# A nanobody against Tribolium acyl-coenzyme A thioesterase 13-like protein

The target is the acyl-coenzyme A thioesterase 13-like protein from Tribolium.

Target sequence: MPSQNVSKLFYKHISTKGFSRVVDKSKLSFIGDGKCTAFLKIDEAQINHLGYLHGGFSATLVDCFSSLALLTKCSDAFVTTDMHLSYLKGAKVGQEIVINGFVVKIGKKLAFLETTICDKDTNKMLVKGTQTSFIIN

Starting nanobody, numbered sequentially along the chain: QVQLVESGGGLVQAGGSLRLSCAASGFTVSNNNMYWYRQAPGKEREWVAAILTIDGRTEYADSVKGRFTISRDNAKNTVYLQMNSLKPEDTAVYYCYVNLREQYWGQGTQVTVSA

Here is the predicted structure of the unmutated complex.
């Protein structure tokens, strides 16, 4: 069973008046042990001017779900120090995506995280993201 | 060391049933979302079914809803796909899949549904 406390913390975070609420239509399907998975059906609020999944929205998914994975392993506050994204393939309105966040390594001061975004139907990779967070302890 | 081995495919007449099995090693099926995908000749691979850990929910592609059931046996570390009311359109190689940071696929098992 995934941790109810971590799930509640995630939904509190995205329910604030901050920018992260743009991911609020994502549906969590797995959480625990340094991993998380969510599904999202792309709608018109998440596309760029060319009709494809917005790169900035993708980066927000990477940040949010990397951080969620870290919350399963870290009780301290943390902040993002860097993100690195590769945009491999576009996605359109109506496609469902799978977002998978992972803790790669966690030290005393730094956490190394990874999030991938894939098309749920074909499983083709759309975005590969890596992220480093500084642990405030 | 992660391995997925599918079995149970074969030739069946339309309207028939098959049960596919996916034996997993190197990880625990009860602690991970598990998926079935399929690939018909000349087509891209497509998602068929998922069993999710967060609430035990199962999800299905529209083309198989009501006919297919995904399940798991935690003691055997195995995932199943029960396929009923099979149609020629279900003819494909069926793959078991898990994402453990890397994507792991089984070798696939052929299902052929004759008219």

All structures and binding effects described here are computed predictions, and none has been measured.

## The margins of CDR3 and CDR2

Round 1 makes the mutation N99A in the binder's CDR3, which is predicted to weaken binding greatly relative to the starting design, the first parent. Asn99 only grazes the target's Asn100, Phe102 and Thr116, yet with alanine there the nanobody has no reliable placement on the target. Such faint contacts do not explain so large an effect. The amide that alanine lacks may help to shape CDR3 itself.

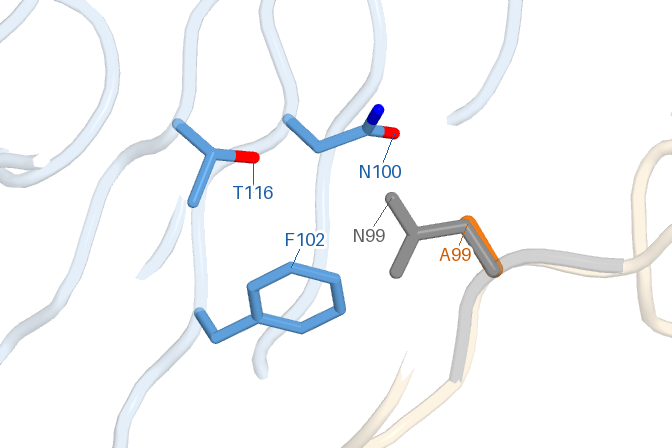
N99A is overlaid on the parent's pose, with the old side chain in gray, the new one in orange and target residues Asn100, Phe102 and Thr116 in blue. The close-ups each come from a single predicted structure, whose polar contacts are dashed; the discussion ignores those that don't recur across predictions.

Round 2 tries R57F in CDR2, and it is expected to hurt badly. The binder's Arg57 makes only glancing contact with the target's Leu28, and the phenylalanine variant finds no convincing bound position. An aromatic ring might seem a natural partner for leucine, but it also replaces a flexible, charged, well-solvated side chain with a rigid, oily one. The contacts leave the cause open, and Arg57 stays.

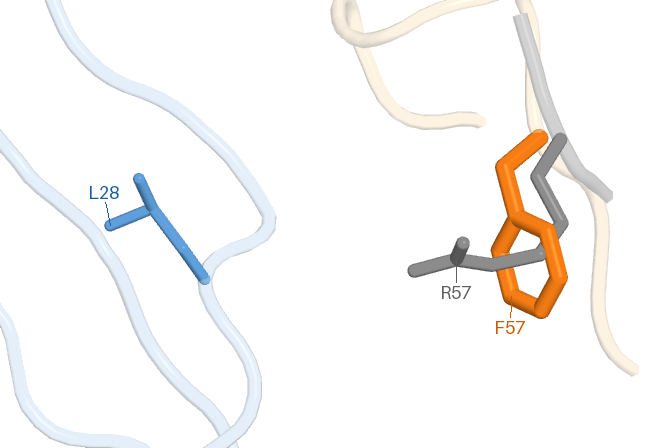
R57F is laid onto the parent's pose beside the target's Leu28.

## CDR1 and CDR2 along the target's Leu28–Phe30 strand

In round 3, the CDR2 mutation I54L is predicted to strengthen binding. The binder's Ile54 rests against the target's Pro2, Leu28 and Ser29, and its backbone forms a hydrogen bond with the backbone of Ser29. Leu54 retains that bond and the contacts with Leu28 and Ser29, but no longer leans on Pro2.

The two side chains are equal in size, but isoleucine branches at the beta carbon, next to the backbone, and leucine one carbon farther out. Since no new partner appears, the gain plausibly comes from a more comfortable fit against the strand. The I54L design becomes the parent.

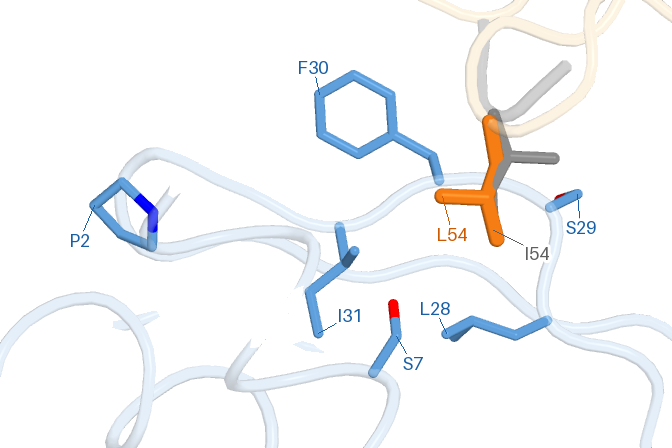
I54L is shown with target residues Pro2, Ser7, Leu28, Ser29, Phe30 and Ile31.

Round 4 introduces N33E in CDR1, with a large predicted weakening of binding. In the parent, Asn33 is hydrogen-bonded to the target's Ser29; with Glu33, the arrangement of the complex becomes uncertain. Glutamate is longer than asparagine, and its charged form can accept hydrogen bonds but not donate them. It probably spoils the geometry while placing a charge where a neutral group fits better.

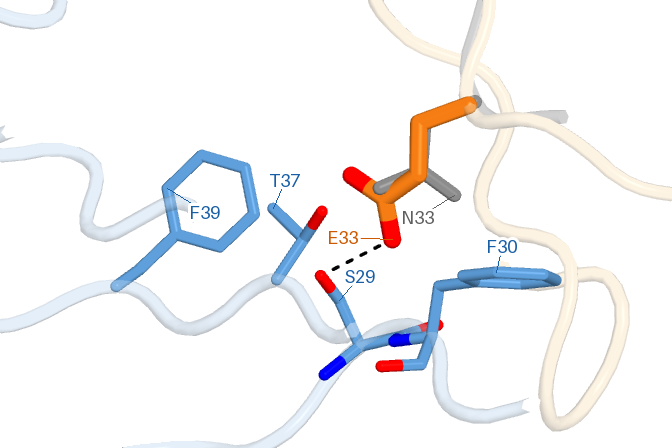
N33E appears alongside the target's Ser29, Phe30, Thr37 and Phe39.

Round 5 returns to CDR2 with L54T, which is expected to hurt severely. The parent's Leu54 lies against the target's Leu28 and Ser29, whereas the threonine variant cannot be placed with confidence. Threonine has the backbone groups needed for the hydrogen bond to Ser29, but its side chain is shorter, beta-branched and polar. That bond may depend on a larger hydrophobic group packing beside it.

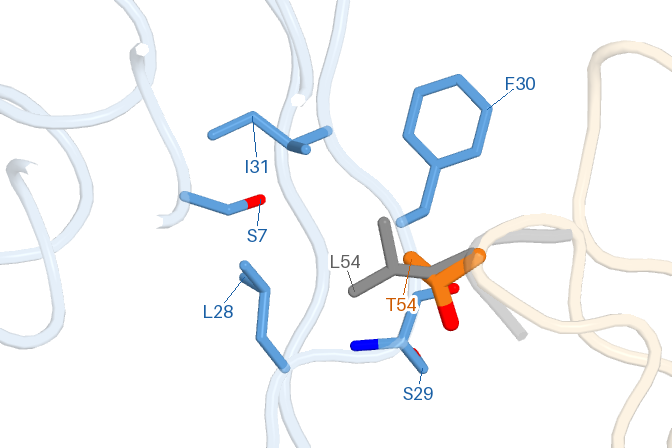
L54T is superimposed on the parent's pose near target residues Ser7, Leu28, Ser29, Phe30 and Ile31.

The mutation in round 6, N31Q in CDR1, is predicted to weaken binding. The binder's Asn31 just brushes the target's Phe30, and Gln31 does the same. Glutamine carries the same amide on a chain one carbon longer, and the added reach finds no new partner. Nothing in the contacts accounts for the loss, and the parent keeps Asn31.

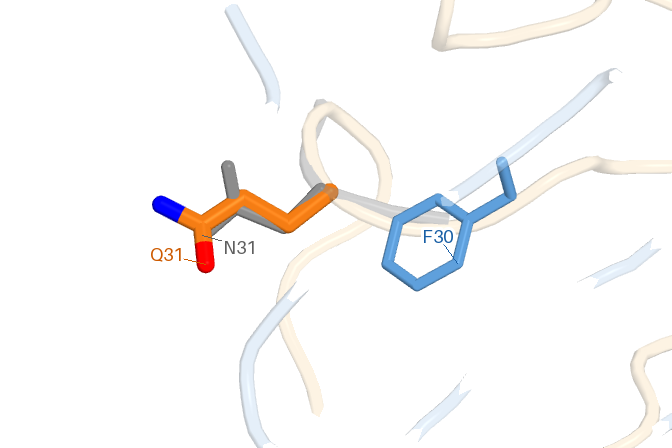
N31Q is drawn next to the target's Phe30.

Round 7 makes L52G in CDR2, and binding is predicted to weaken sharply. The binder's Leu52 sits against Ser29 and Phe39, both on strands of the target. With glycine, no dependable binding mode emerges. The mutation removes the hydrocarbon that covers the Phe39 ring and also frees the backbone, so lost packing and a looser CDR2 could both contribute.

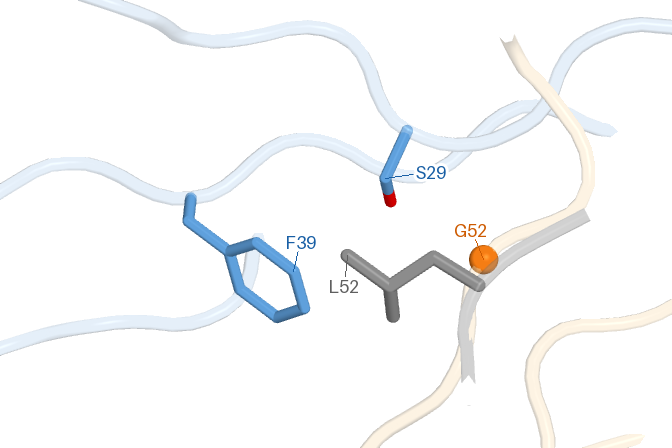
L52G is shown with the target's Ser29 and Phe39.

In round 8, N31P in CDR1 is expected to hurt greatly. The parent's Asn31 has only its marginal contact with the target's Phe30 to lose, yet the proline variant has no well-defined position on the target. Proline restricts the backbone and removes its amide hydrogen, so a distorted CDR1 is a reasonable guess. That would fit the milder penalty for glutamine, which leaves the backbone chemistry intact.

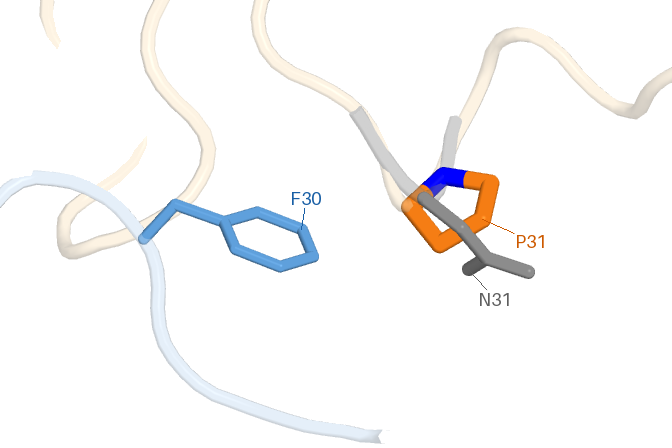
N31P is overlaid on the parent's pose beside the target's Phe30.

## CDR3 near the target's Lys35 and Asn123

Round 9 applies N99A again, now to the parent carrying I54L, and it is once more predicted to weaken binding greatly. In this parent, the backbone of Asn99 forms a hydrogen bond with the target's Lys35, while the alanine variant again lacks a trustworthy pose. Alanine could in principle make the same backbone bond. The asparagine side chain may therefore act indirectly, holding the loop in a shape that suits the target.

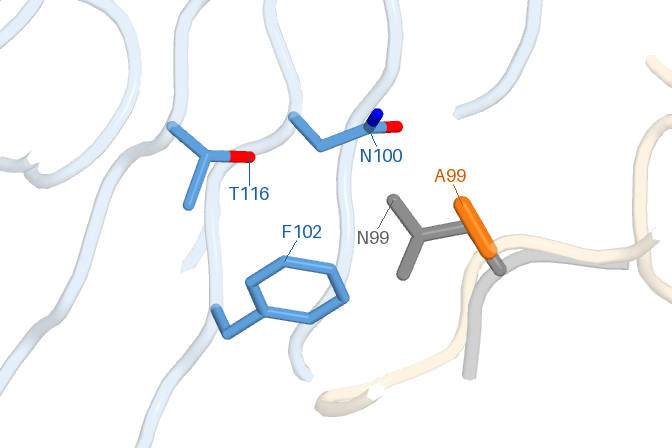
N99A appears with target residues Asn100, Phe102 and Thr116.

Round 10 tests Y97H in CDR3, a mutation expected to hurt substantially. The binder's Tyr97 both lies against the target's Asn123 and forms a hydrogen bond with it, whereas His97 scarcely reaches that loop residue. Histidine is also aromatic and polar, but its ring is smaller and has no projecting hydroxyl. The longer reach of tyrosine seems to be what this site needs.

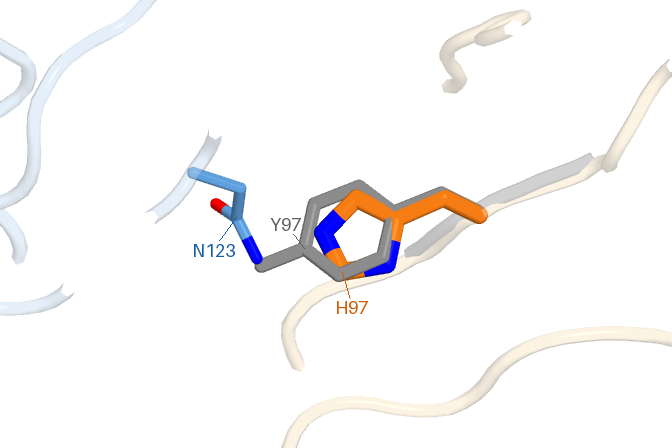
Y97H is shown beside the target's Asn123.

With N99I in round 11, binding is predicted to be far weaker. The parent's Asn99 makes its backbone hydrogen bond to the target's Lys35, but the isoleucine variant yields no credible complex. Isoleucine supplies bulk that alanine lacks, so side-chain volume alone is unlikely to be the issue. Both replacements are nonpolar, which suggests a role for the amide of asparagine or for the turn conformations it readily adopts.

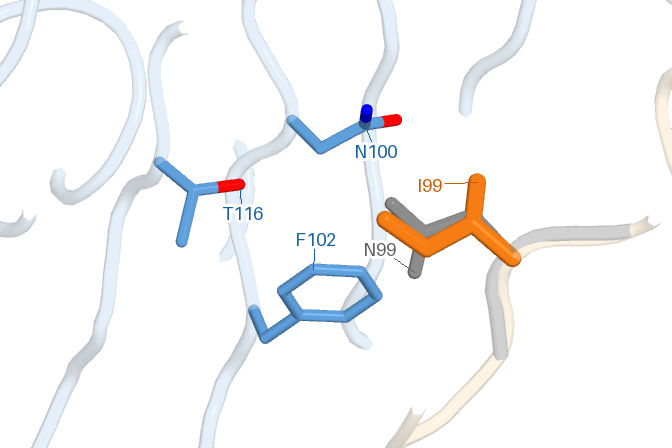
N99I is laid onto the parent's pose near the target's Asn100, Phe102 and Thr116.

## CDR2 across the target's Phe30, Phe39 and Lys120

Round 12 makes T53V in CDR2, which is expected to help. The binder's Thr53 rests on the target's Phe30, and Val53 keeps that contact. Valine has almost the same shape as threonine, with a methyl group in place of the hydroxyl. The likely benefit is a fully nonpolar surface against the aromatic ring, with no hydroxyl to pull away from water. T53V is carried forward, so the parent is now T53V/I54L.

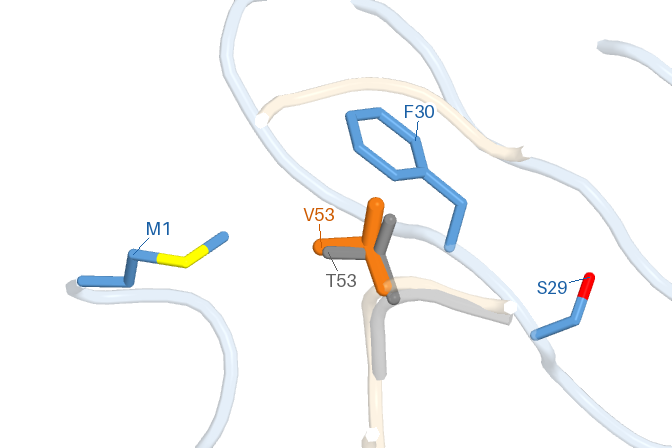
T53V is drawn with target residues Met1, Ser29 and Phe30.

In round 13, L52Y leaves predicted binding about the same. Like leucine, the binder's Tyr52 fits against the target's Ser29 and Phe39. Nearby, the binder's Tyr35 comes into contact with Phe39 while its Glu59 loses contact with that ring, an exchange that may roughly cancel. Taken with the glycine result, this suggests that position 52 needs bulk but tolerates different shapes. The parent retains Leu52.

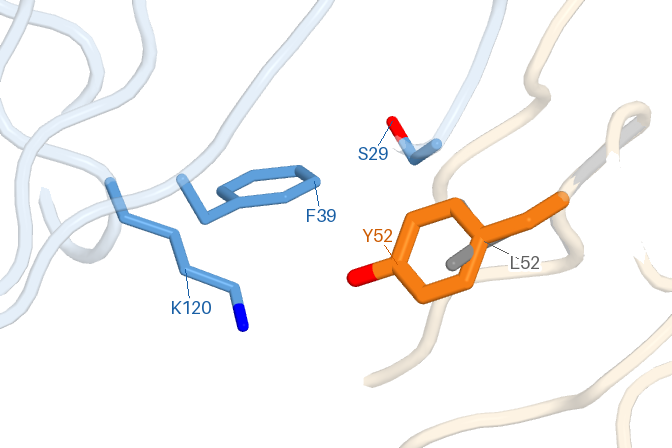
L52Y is shown among the target's Ser29, Phe39 and Lys120.

Round 14 introduces D55G in CDR2 and is predicted to weaken binding by a wide margin. Neither Asp55 nor Gly55 of the binder has a persistent contact with the target, so the interface offers no direct explanation. Aspartate often stabilizes turns by hydrogen bonding to nearby backbone, whereas glycine adds flexibility. Asp55 may help to position the binder's neighboring Val53 and Leu54.

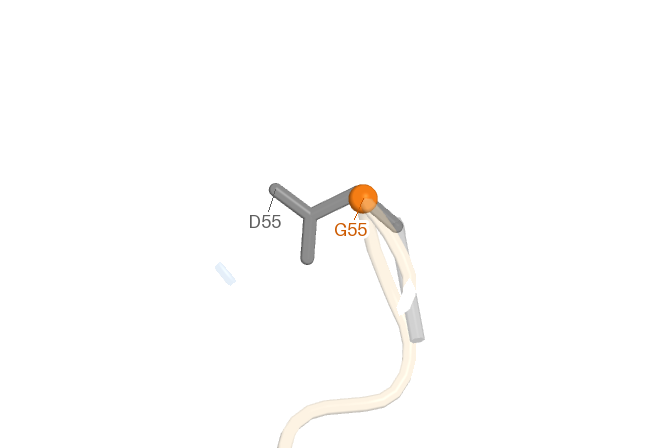
D55G is shown with no target residue close enough to be drawn.

For E59D in CDR2, the mutation of round 15, essentially no change in binding is expected. The binder's Glu59 forms a salt bridge with the target's Lys120 and also leans on Phe39. The shorter Asp59 keeps the salt bridge but gives up the Phe39 contact, while the backbone of the binder's framework residue Trp47 gains a hydrogen bond to the target's Asp121. Either acid seems able to serve Lys120, and with no clear gain the parent keeps Glu59.

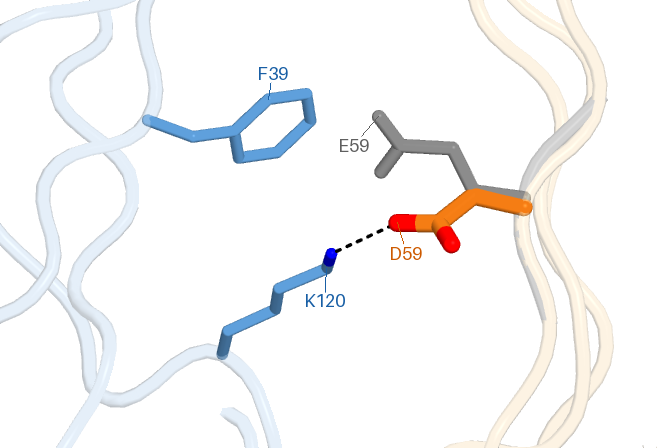
E59D appears with the target's Phe39 and Lys120.

Round 16 tries L54A, which is expected to hurt heavily. The binder's Leu54 covers the target's Leu28 and Ser29 and pairs its backbone with that of Ser29, but the alanine variant has no secure placement. Alanine is nonpolar, so the polarity of threonine is unlikely to be the whole story at this position. A lone methyl group is probably too small to fill the space against the strand.

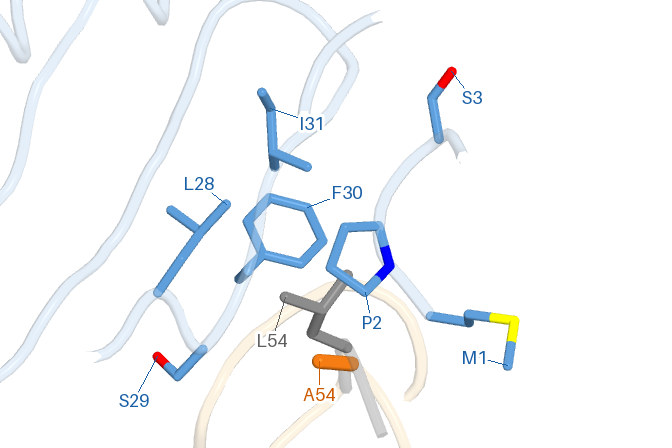
L54A is shown with target residues including Pro2, Leu28, Ser29, Phe30 and Ile31.

In round 17, L54G is predicted to weaken binding drastically. Glycine removes the whole side chain that meets the target's Leu28 and Ser29, and the bound arrangement is again unresolved. Threonine, alanine and glycine all fare poorly here, while isoleucine and leucine both support a defined complex. The pattern points to a need for a sizable hydrophobic side chain.

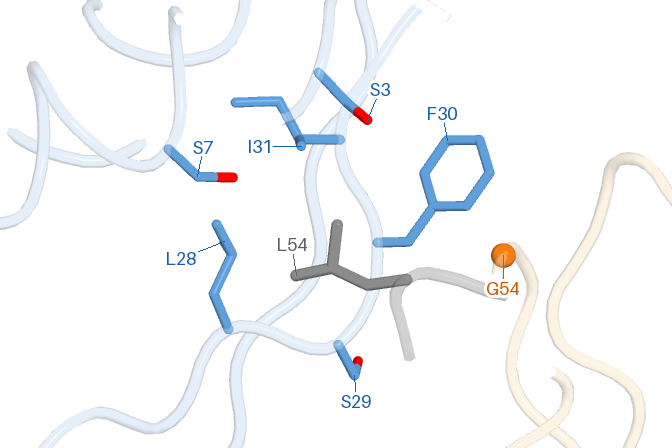
L54G is superimposed on the parent's pose near the target's Ser3, Ser7, Leu28, Ser29, Phe30 and Ile31.

Round 18 makes V53P, and it is expected to hurt a great deal. The parent's Val53 lies on the target's Phe30, whereas the proline variant cannot be positioned reliably. Proline is nonpolar and close to valine in size, but its ring locks the backbone. It may bend CDR2 just where the binder's Leu54 pairs with the backbone of the target's Ser29. Val53 stays.

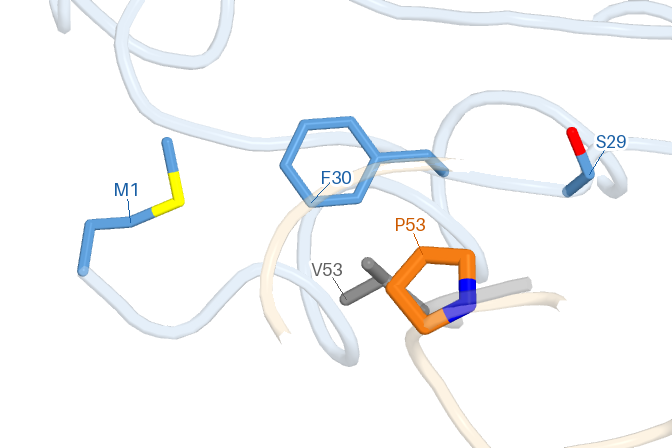
V53P is drawn beside the target's Met1, Ser29 and Phe30.

## The whole interface

The best design overall is T53V/I54L. It is predicted to bind much more strongly than the starting nanobody, although its modelled interface carries only moderate confidence.

Final sequence: QVQLVESGGGLVQAGGSLRLSCAASGFTVSNNNMYWYRQAPGKEREWVAAILVLDGRTEYADSVKGRFTISRDNAKNTVYLQMNSLKPEDTAVYYCYVNLREQYWGQGTQVTVSA

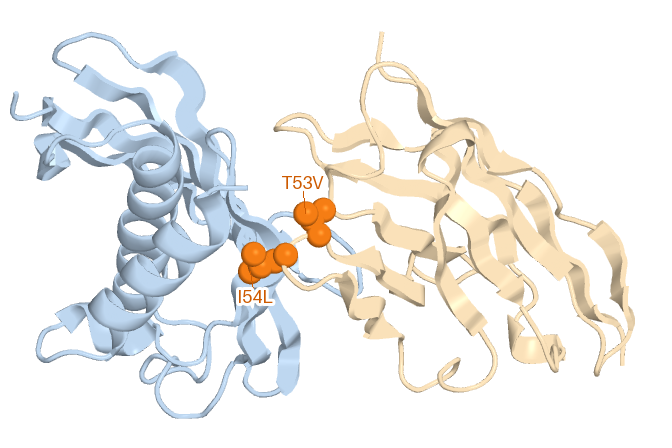
The whole final complex is shown with the target in pale blue, the binder in pale orange and the T53V/I54L side chains as orange spheres.

The predictions favor a binder that lays hydrophobic CDR2 side chains along the target's Leu28–Phe30 strand. Leucine is the best residue tried at binder position 54, where it meets Leu28 and Ser29 and pairs its backbone with Ser29. Valine is preferred at position 53, against Phe30. Position 52 calls for bulk over Ser29 and Phe39, from either leucine or tyrosine.

Around this patch, the favored contacts are largely polar. The binder's neutral Asn33 suits the target's Ser29, either acid at position 59 pairs with Lys120, and Tyr97 reaches Asn123 far better than histidine does. The binder's Asn99, whose backbone bonds to the target's Lys35, is best left unchanged.

Other modelled contacts go untested by mutation. The binder's Arg101 lies across the target's Phe102 and Val104 and forms a salt bridge with Glu114. The binder's Gln103 and its framework residues Tyr37, Glu44, Trp47 and Trp105 engage the target's Lys120–Lys124 loop.

The predictions argue against small side chains at binder positions 52 and 54, proline at 31 or 53, glutamate at 33 and nonpolar replacements at 99. They also warn against treating Asn31, Asp55 and Arg57 as free to change merely because they make little or no contact. What they favor is a subtle adjustment of shape and polarity, at nearly constant size, in side chains that already rest on the target's strand.